Editing a minibinder against a polymer-forming cytoskeletal protein

The target was a polymer-forming cytoskeletal protein from Spirochaetota.

Target sequence: MNKKERPSFLDKVVTTFGPETNFNGNLNFKTSLKICGTFKGTIKTEGYLEISPEANVEAEIEAGTVKIAGILRGNINKSERAELINSAQMYGNITTKILKIEDGVIFQGECKMVK

Starting minibinder sequence: EKKVLVKVKPTDANGEEIYIRASANLEDGEILSISKKIDAELPDGKKVKVELLISVKLEGDNLNVDIDYNPPDEDEEPIKEFKSFTFSSELIPQ

The predicted pose of the binder on its target:
Amino acid sequence: MNKKERPSFLDKVVTTFGPETNFNGNLNFKTSLKICGTFKGTIKTEGYLEISPEANVEAEIEAGTVKIAGILRGNINKSERAELINSAQMYGNITTKILKIEDGVIFQGECKMVK
Amino acid sequence: EKKVLVKVKPTDANGEEIYIRASANLEDGEILSISKKIDAELPDGKKVKVELLISVKLEGDNLNVDIDYNPPDEDEEPIKEFKSFTFSSELIPQ
Repeated sequence: MNKKERPSFLDKVVTTFGPETNFNGNLNFKTSLKICGTFKGTIKTEGYLEISPEANVEAEIEAGTVKIAGILRGNINKSERAELINSAQMYGNITTKILKIEDGVIFQGECKMVK
Repeated sequence: EKKVLVKVKPTDANGEEIYIRASANLEDGEILSISKKIDAELPDGKKVKVELLISVKLEGDNLNVDIDYNPPDEDEEPIKEFKSFTFSSELIPQ
């Protein structure tokens, strides 16, 4: 039913770290991940990372696609696509090929667009 | 060589806990690997088992964590919802 509302590969989330998550570390993963809780450290993936509205993330991030709807303190150091949506609050810098920022988002930092 | 302690507690949506506590003495570049089968669901709600693989690699003074799943035999990817996924690791100097 709702498959038409998801991008084909980039929305195939295999793991959700729910709101009571408390992860401190340098995380690498190949698949897609949704973070709804607290994360501190680094995140590296070639896949899809989603930061949910209730999430509080302090991290250095490299991702294929990152969608931010919650709080991110830190930098997106490399991505193909970064989206800041809804009530997102980002404090840090973004390096990406494609940037989408919706109305109502707080973004305090610099964006470097790459080819 | 450093002693590495790892605590991982994935708690599923029903509150069932899988508690993993592991330690090892690692040299630079070595990996502590943790593998466990866990329950997951397909998008239609059917239950499947997947293998959760957690690899913790010592690189200098950093612990780098890889978390992977082996896909099920079916073409659909499973959905895994954890109420929480608590992770910590610690280096104990020698």

All structures and effects on binding described here were predicted by computation, and none was measured.

The first variant changed binder Asp68 to Tyr in strand 5 and Ile79 to Lys in strand 6, and was computed to be unfavorable relative to the starting design, which remained the incumbent. Asp68 had only grazed target Lys30, as Ile79 had target Val14. The variant could not be placed reliably on the target. Removing a negative charge near a lysine may have contributed, but the effects of the two edits could not be separated.

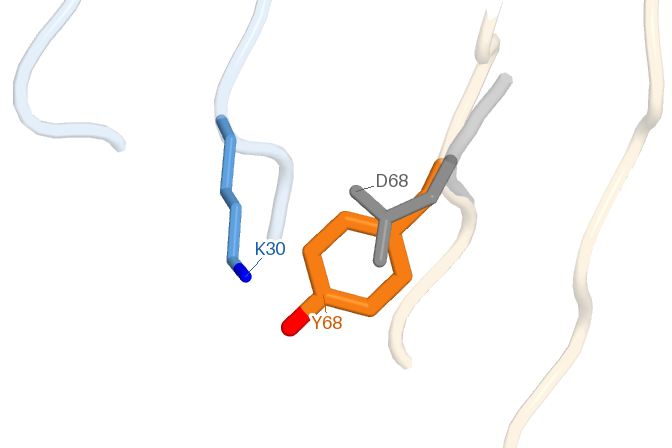
Binder Asp68 to Tyr is overlaid on the incumbent's pose near target Lys30, with the old side chain in gray, the new one in orange and target residues in blue. Dashes in these pictures mark polar contacts in a single prediction; the description keeps to bonds found in a majority of the models.

Changing binder Phe82 to Val, in strand 6, was predicted to be deleterious. Phe82 had rested against target Thr15 and Phe17 while its backbone paired with Thr16 and Gly18. With valine, no dependable binding mode emerged. Valine generally suits a strand, so the likelier problem was the loss of the ring's reach and broad nonpolar face.

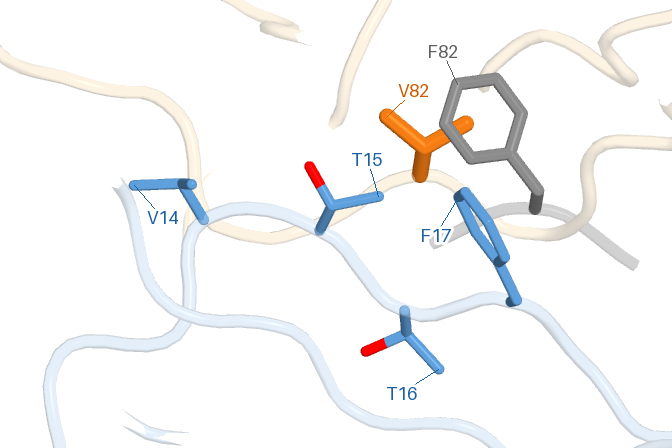
Binder Phe82 to Val is superimposed on the incumbent's pose beside target Val14, Thr15, Thr16 and Phe17.

Two edits in binder strand 6, Lys83 to Ile and Phe87 to Glu, were together computed to be strongly unfavorable. Lys83 had met target Glu20 through packing and backbone hydrogen bonding, while Phe87 had paired with the backbone of target Asn22 and Asn24 and leaned on Phe23. The variant's placement was uncertain. A carboxylate would plausibly be a poor neighbor for that aromatic ring, although the loss of lysine beside a glutamate could also have mattered.

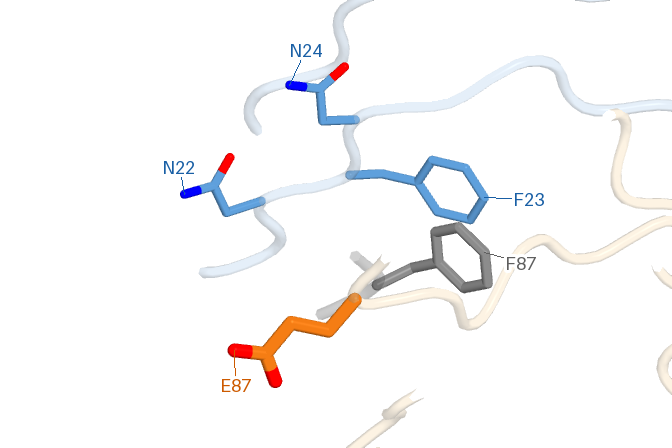
Binder Phe87 to Glu is overlaid on the incumbent's pose with target Asn22, Phe23 and Asn24.

A variant combining binder Lys83 to Leu with Ser84 to Asn was predicted to be deleterious. Both original residues had lain against target Glu20, and the new complex was too uncertain for its contacts to be read. The acidic glutamate may prefer lysine to a nonpolar neighbor, but Lys83 had not been edited alone.

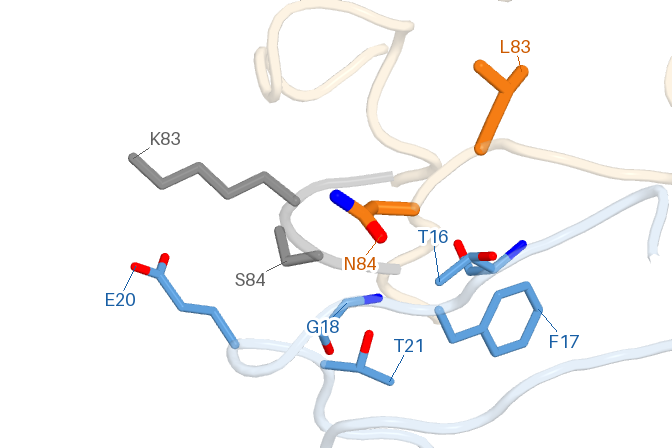
Binder Lys83 to Leu and Ser84 to Asn are mapped onto the incumbent's pose near target Thr16, Phe17, Gly18, Glu20 and Thr21.

The single binder edit Asp68 to Gln was computed to be unfavorable. Aspartate had made only marginal contact with target Lys30, yet the variant lacked a well-defined position on the target. Glutamine is polar but uncharged, which suggested that the aspartate supplied an electrostatic attraction, something that does not require close packing.

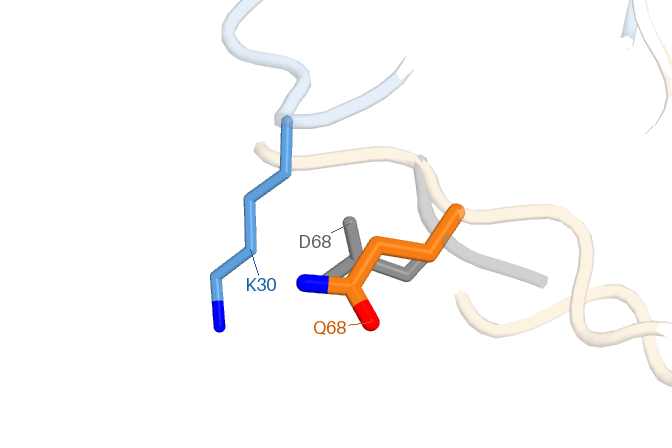
Binder Asp68 to Gln is shown on the incumbent's pose beside target Lys30.

Editing binder Phe87 to Ile was predicted to be deleterious. No reliable arrangement replaced the one in which Phe87 had met target Phe23 and the backbone of Asn22 and Asn24. Hydrophobicity alone seemed insufficient here, perhaps because a short, branched side chain could not cover Phe23 as a flat ring did.

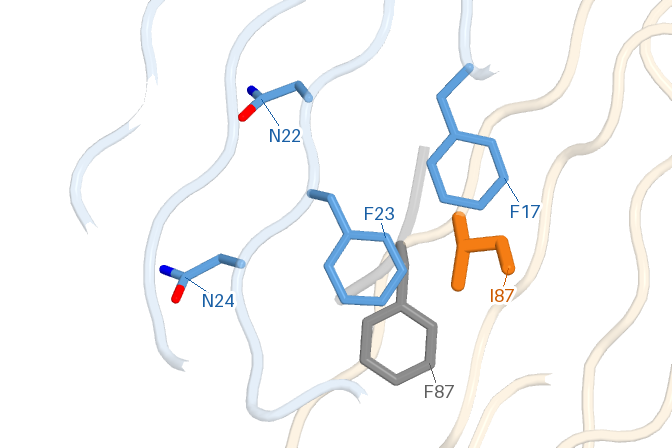
Binder Phe87 to Ile is superimposed on the incumbent's pose among target Phe17, Asn22, Phe23 and Asn24.

For binder Asp68 to Ser, the effect was computed to be unfavorable. The variant could not be positioned with confidence, so its relation to target Lys30 was unknown. Tyrosine, glutamine and serine differ widely in size but all lack aspartate's charge, making the loss of that charge the simplest inference from the three variants.

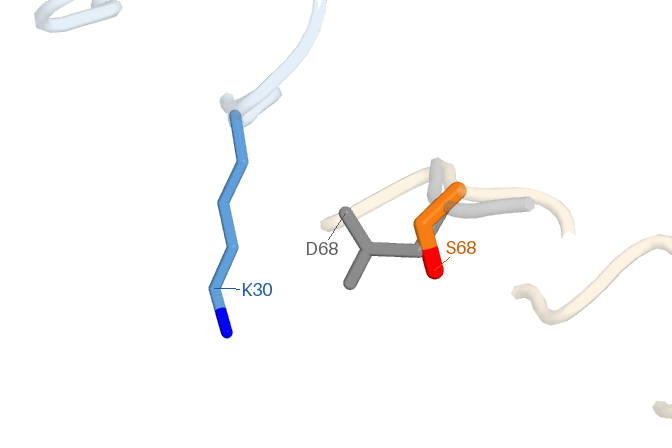
Binder Asp68 to Ser is overlaid on the incumbent's pose near target Lys30.

In binder strand 6, Phe85 to Ser was predicted to be deleterious. The ring had nestled against target Phe17 and Phe23, and its backbone had hydrogen-bonded to Thr21. The variant yielded no trustworthy complex. A small polar side chain probably could not cover this aromatic patch.

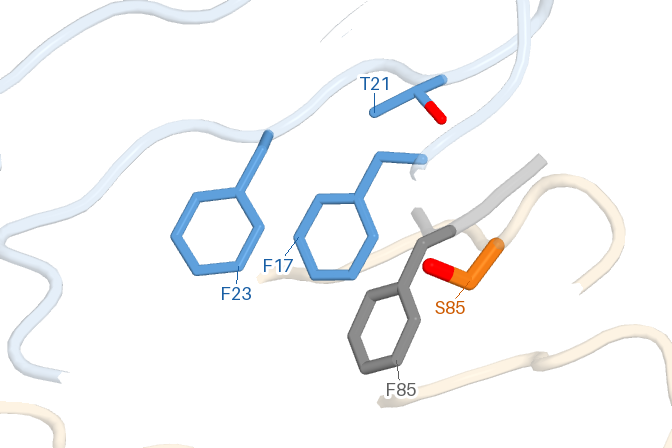
Binder Phe85 to Ser is mapped onto the incumbent's pose with target Phe17, Thr21 and Phe23.

Changing binder Lys80 to Val, also in strand 6, was computed to be strongly favorable. Valine kept the backbone hydrogen bonds that lysine had made with target Val14 and Thr16 and added no contact of its own, while binder Ile67 and Tyr69 gained packing against target Phe29. Because beta-branched residues favor extended conformations, valine may have steadied the pairing strand and helped its neighbors settle. This variant became the incumbent.

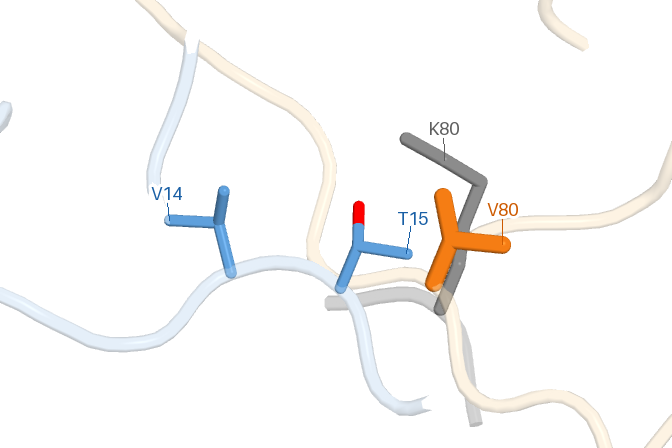
Binder Lys80 to Val is shown beside target Val14 and Thr15.

With Val80 carried forward, binder Asn25 to Leu was predicted to be neutral. Neither residue at this strand 2 position made lasting contact with the target, which probably explained why the change in polarity mattered so little. The edit was not retained.

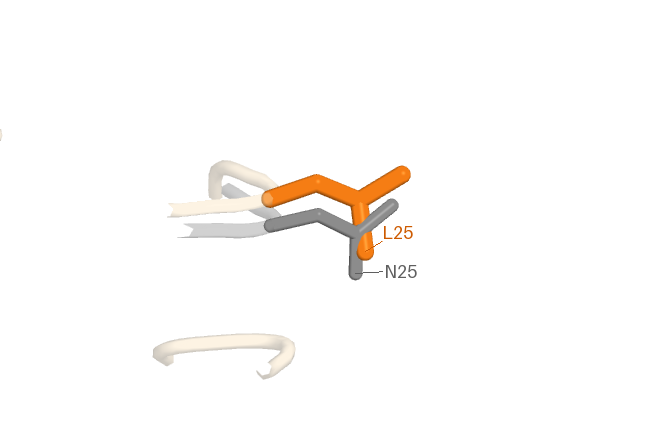
Binder Asn25 to Leu is shown with no target residue near enough to draw.

Pairing binder Glu81 to Leu with Phe85 to Ser was predicted to be strongly deleterious. In the incumbent, Glu81 of strand 6 had lain against target Thr16, and Phe85 against Phe17 and Phe23. The variant had no clear binding mode. Since the serine edit had been unfavorable alone in the starting design, it was a likely contributor, while the share due to leucine remained unknown.

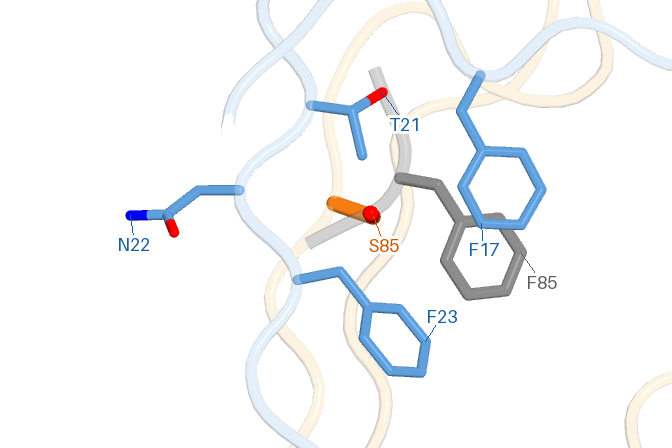
Binder Phe85 to Ser appears with target Phe17, Thr21, Asn22 and Phe23.

In binder strand 5, Leu63 to Phe was computed to be strongly unfavorable. Leucine's backbone had hydrogen-bonded to target Asn26, whereas phenylalanine merely brushed that residue. Binder Ile67 also lost its packing with target Phe23, as did binder Lys83 with target Glu20. The bulkier ring may have disturbed the way the binder's sheet sat on the target, with effects well beyond the edited site.

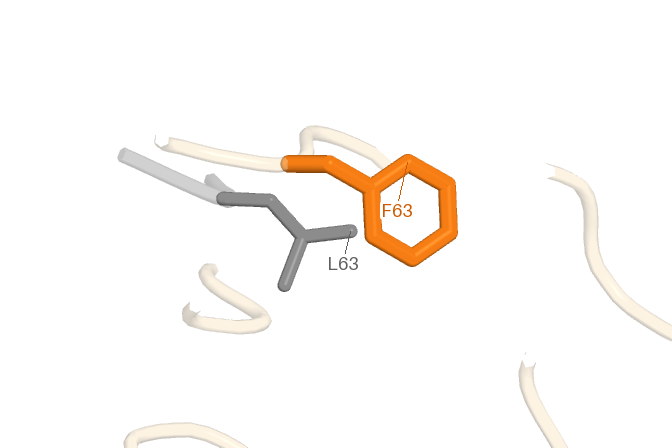
Binder Leu63 to Phe is shown without target residues, none being close enough to draw.

The binder edit Phe87 to Leu was predicted to be deleterious. Leucine preserved the backbone pairing with target Asn22 and Asn24 and still touched Phe23, but binder Lys83 lost both its backbone hydrogen bonding and its packing with target Glu20. An aliphatic side chain could thus reach the same partner, yet possibly held the strand less well than the ring had.

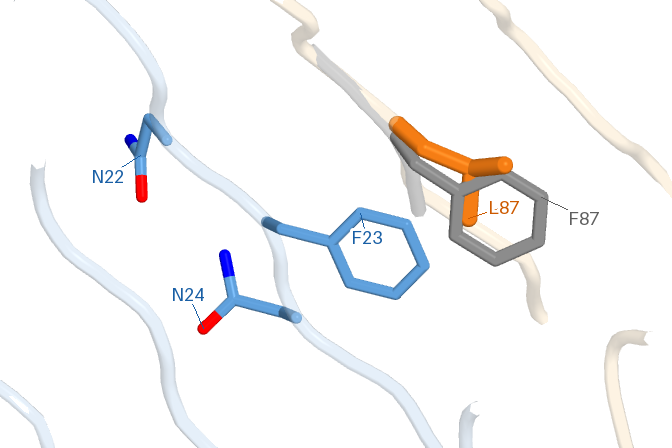
Binder Phe87 to Leu is shown against target Asn22, Phe23 and Asn24.

A variant carrying binder Phe85 to Val was computed to be strongly unfavorable. Valine retained the contacts with target Phe17, Phe23 and Thr21 and added backbone pairing with Asn22. Elsewhere, binder Ile67 exchanged target Phe23 for Phe17, binder Leu63 shifted its hydrogen bond to the backbone of target Asn26, and binder Lys83 lost its backbone pairing with target Glu20. The smaller side chain probably underfilled the aromatic patch, and the rearrangement around it apparently did not compensate.

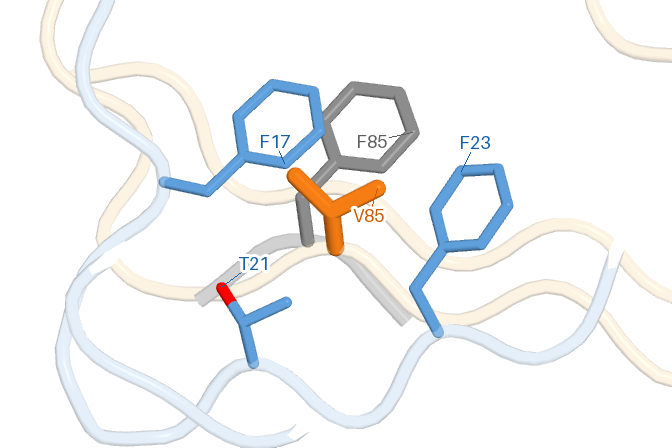
Binder Phe85 to Val appears beside target Phe17, Thr21 and Phe23.

In a binder loop, Pro71 to Tyr was predicted to be beneficial. Neither proline nor tyrosine touched the target consistently, so the contacts did not explain the result. One possibility was that releasing proline's backbone constraint let the loop adopt a more suitable shape. The variant, carrying Tyr71 and Val80, became the incumbent.

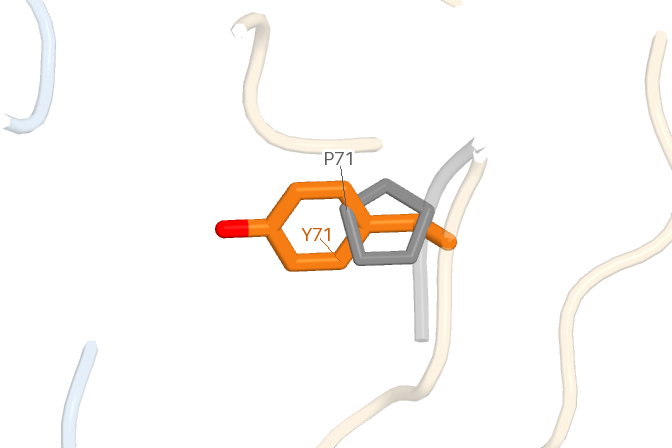
Binder Pro71 to Tyr is shown with no target residue within drawing range.

The combination of binder Glu77 to Pro, in the loop before strand 6, and Thr86 to Asn, within that strand, was computed to be favorable. Glu77 had rested on target Val14, whereas Pro77 lay against Asp11, Lys12 and Val13. Binder Tyr69, Tyr71 and Pro78 also closed around target Val13. Thr86 had only skimmed target Glu20 and Asn22, but Asn86 hydrogen-bonded to the backbone of Asn22.

Proline may have shaped the loop into a nonpolar cradle for target Val13 while removing a negative charge near Asp11, and asparagine's amide is well suited to bonding with an exposed backbone. Either edit, or both, could have produced the gain. Both were carried forward in the new incumbent.

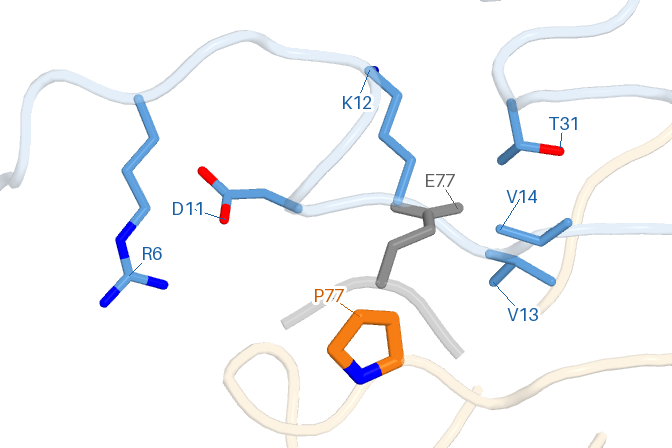
Binder Glu77 to Pro is shown with target residues including Asp11, Lys12, Val13 and Val14.

Changing binder Val65 to Leu, in strand 5, was predicted to be deleterious. Like valine, leucine lay against target Phe23 and Leu27 and paired with the backbone of Asn26 and Asn28. Binder Phe87 gained contact with target Gly25, but binder Ile67 left target Phe23 for Phe17. The longer side chain may have crowded the hydrophobic cluster, or supported the strand less well than beta-branched valine.

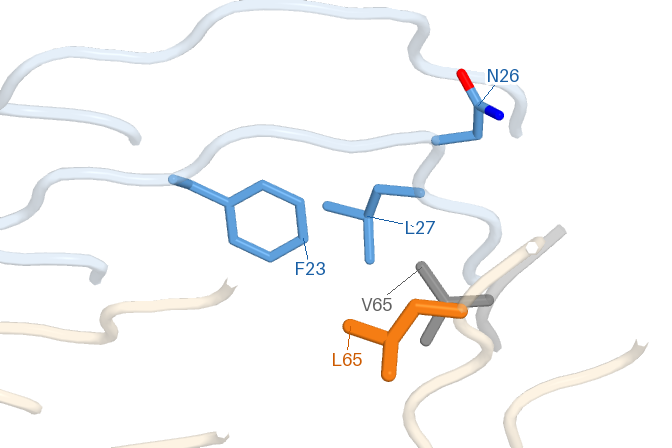
Binder Val65 to Leu appears among target Phe23, Asn26 and Leu27.

Binder Val65 to Asn, together with Glu81 to Arg, was computed to be unfavorable. Asparagine kept the backbone pairing and added a hydrogen bond to the backbone of target Asn26, but gave up the packing against Phe23 and Leu27. Arg81, like the incumbent's glutamate, scarcely reached target Thr16, and binder Pro78 lost its packing with target Val13. The new hydrogen bond probably did not repay the lost nonpolar contact, although an effect of the charge reversal could not be excluded.

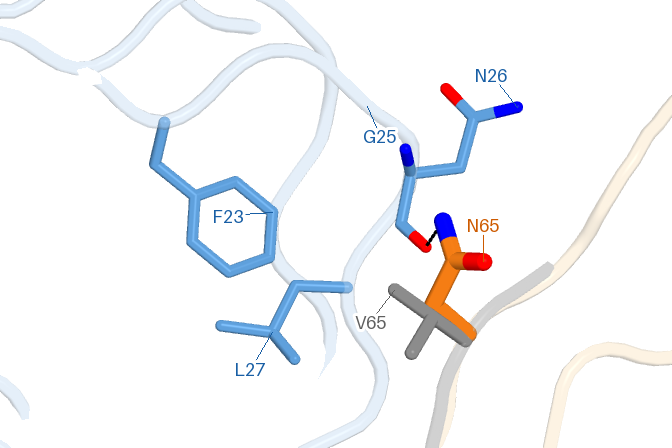
Binder Val65 to Asn is shown with target Phe23, Gly25, Asn26 and Leu27.

Binder Phe87 to Leu, now made in the incumbent that included Tyr71, Pro77 and Asn86, was predicted to be deleterious. Leucine again kept the contacts with target Asn22, Phe23 and Asn24, and this time none was lost elsewhere. The earlier disturbance at binder Lys83 therefore could not explain both results. A better fit between the aromatic rings of binder Phe87 and target Phe23 was the more consistent inference.

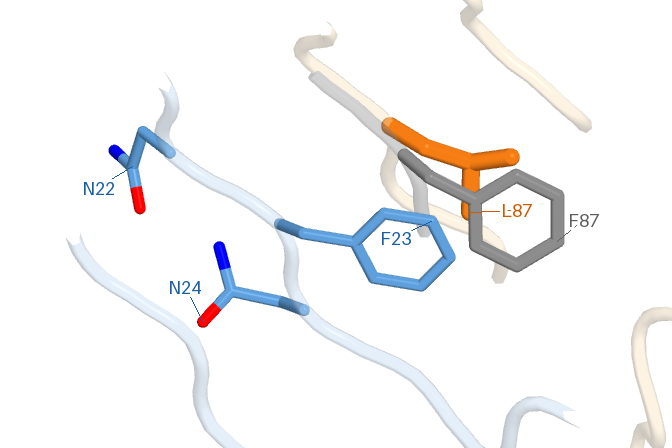
Binder Phe87 to Leu appears beside target Asn22, Phe23 and Asn24.

The best design overall carried Pro71 to Tyr, Glu77 to Pro, Lys80 to Val and Thr86 to Asn. It was computed to be far more favorable than the starting design, and its interface was predicted with confidence.

Final minibinder sequence: EKKVLVKVKPTDANGEEIYIRASANLEDGEILSISKKIDAELPDGKKVKVELLISVKLEGDNLNVDIDYNYPDEDEPPIVEFKSFNFSSELIPQ

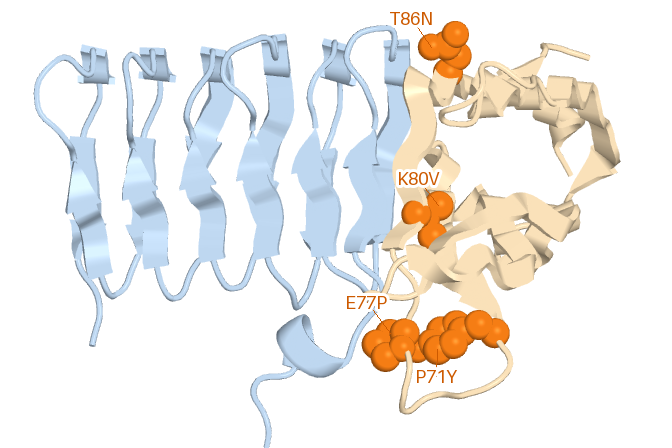
The whole final complex is shown with the target in pale blue, the binder in pale orange and the side chains that differ from the start as orange spheres.

For this target, the predictions favored a binder that paired backbone to backbone along two stretches, with strand 6 following target Val14 through Asn24 and strand 5 meeting Asn26 and Asn28. Nonpolar side chains completed the fit. Binder Phe82, Phe85 and Phe87 covered the patch formed by target Phe17 and Phe23, and phenylalanine was preferred to every replacement tried. Binder Val65 and Ile67 met target Phe23 and Leu27, with Ile67 also reaching Phe29, and compact, beta-branched valine fared best at position 65.

Around this core, the predictions favored a strand-forming valine at binder position 80 and an aspartate at 68, which formed a salt bridge with target Lys30 in the final model. They also favored tyrosine over proline at binder position 71 and, as a pair, Pro77 against target Val13 and Asn86 bonded to the backbone of target Asn22. Keeping binder Lys83 and Ser84 beside target Glu20 was supported only by combined edits. The changes that the predictions disfavored were shrinking the binder's three interface phenylalanines, placing polar groups in the nonpolar core, removing the charge at position 68, and adding bulk at positions 63 or 65.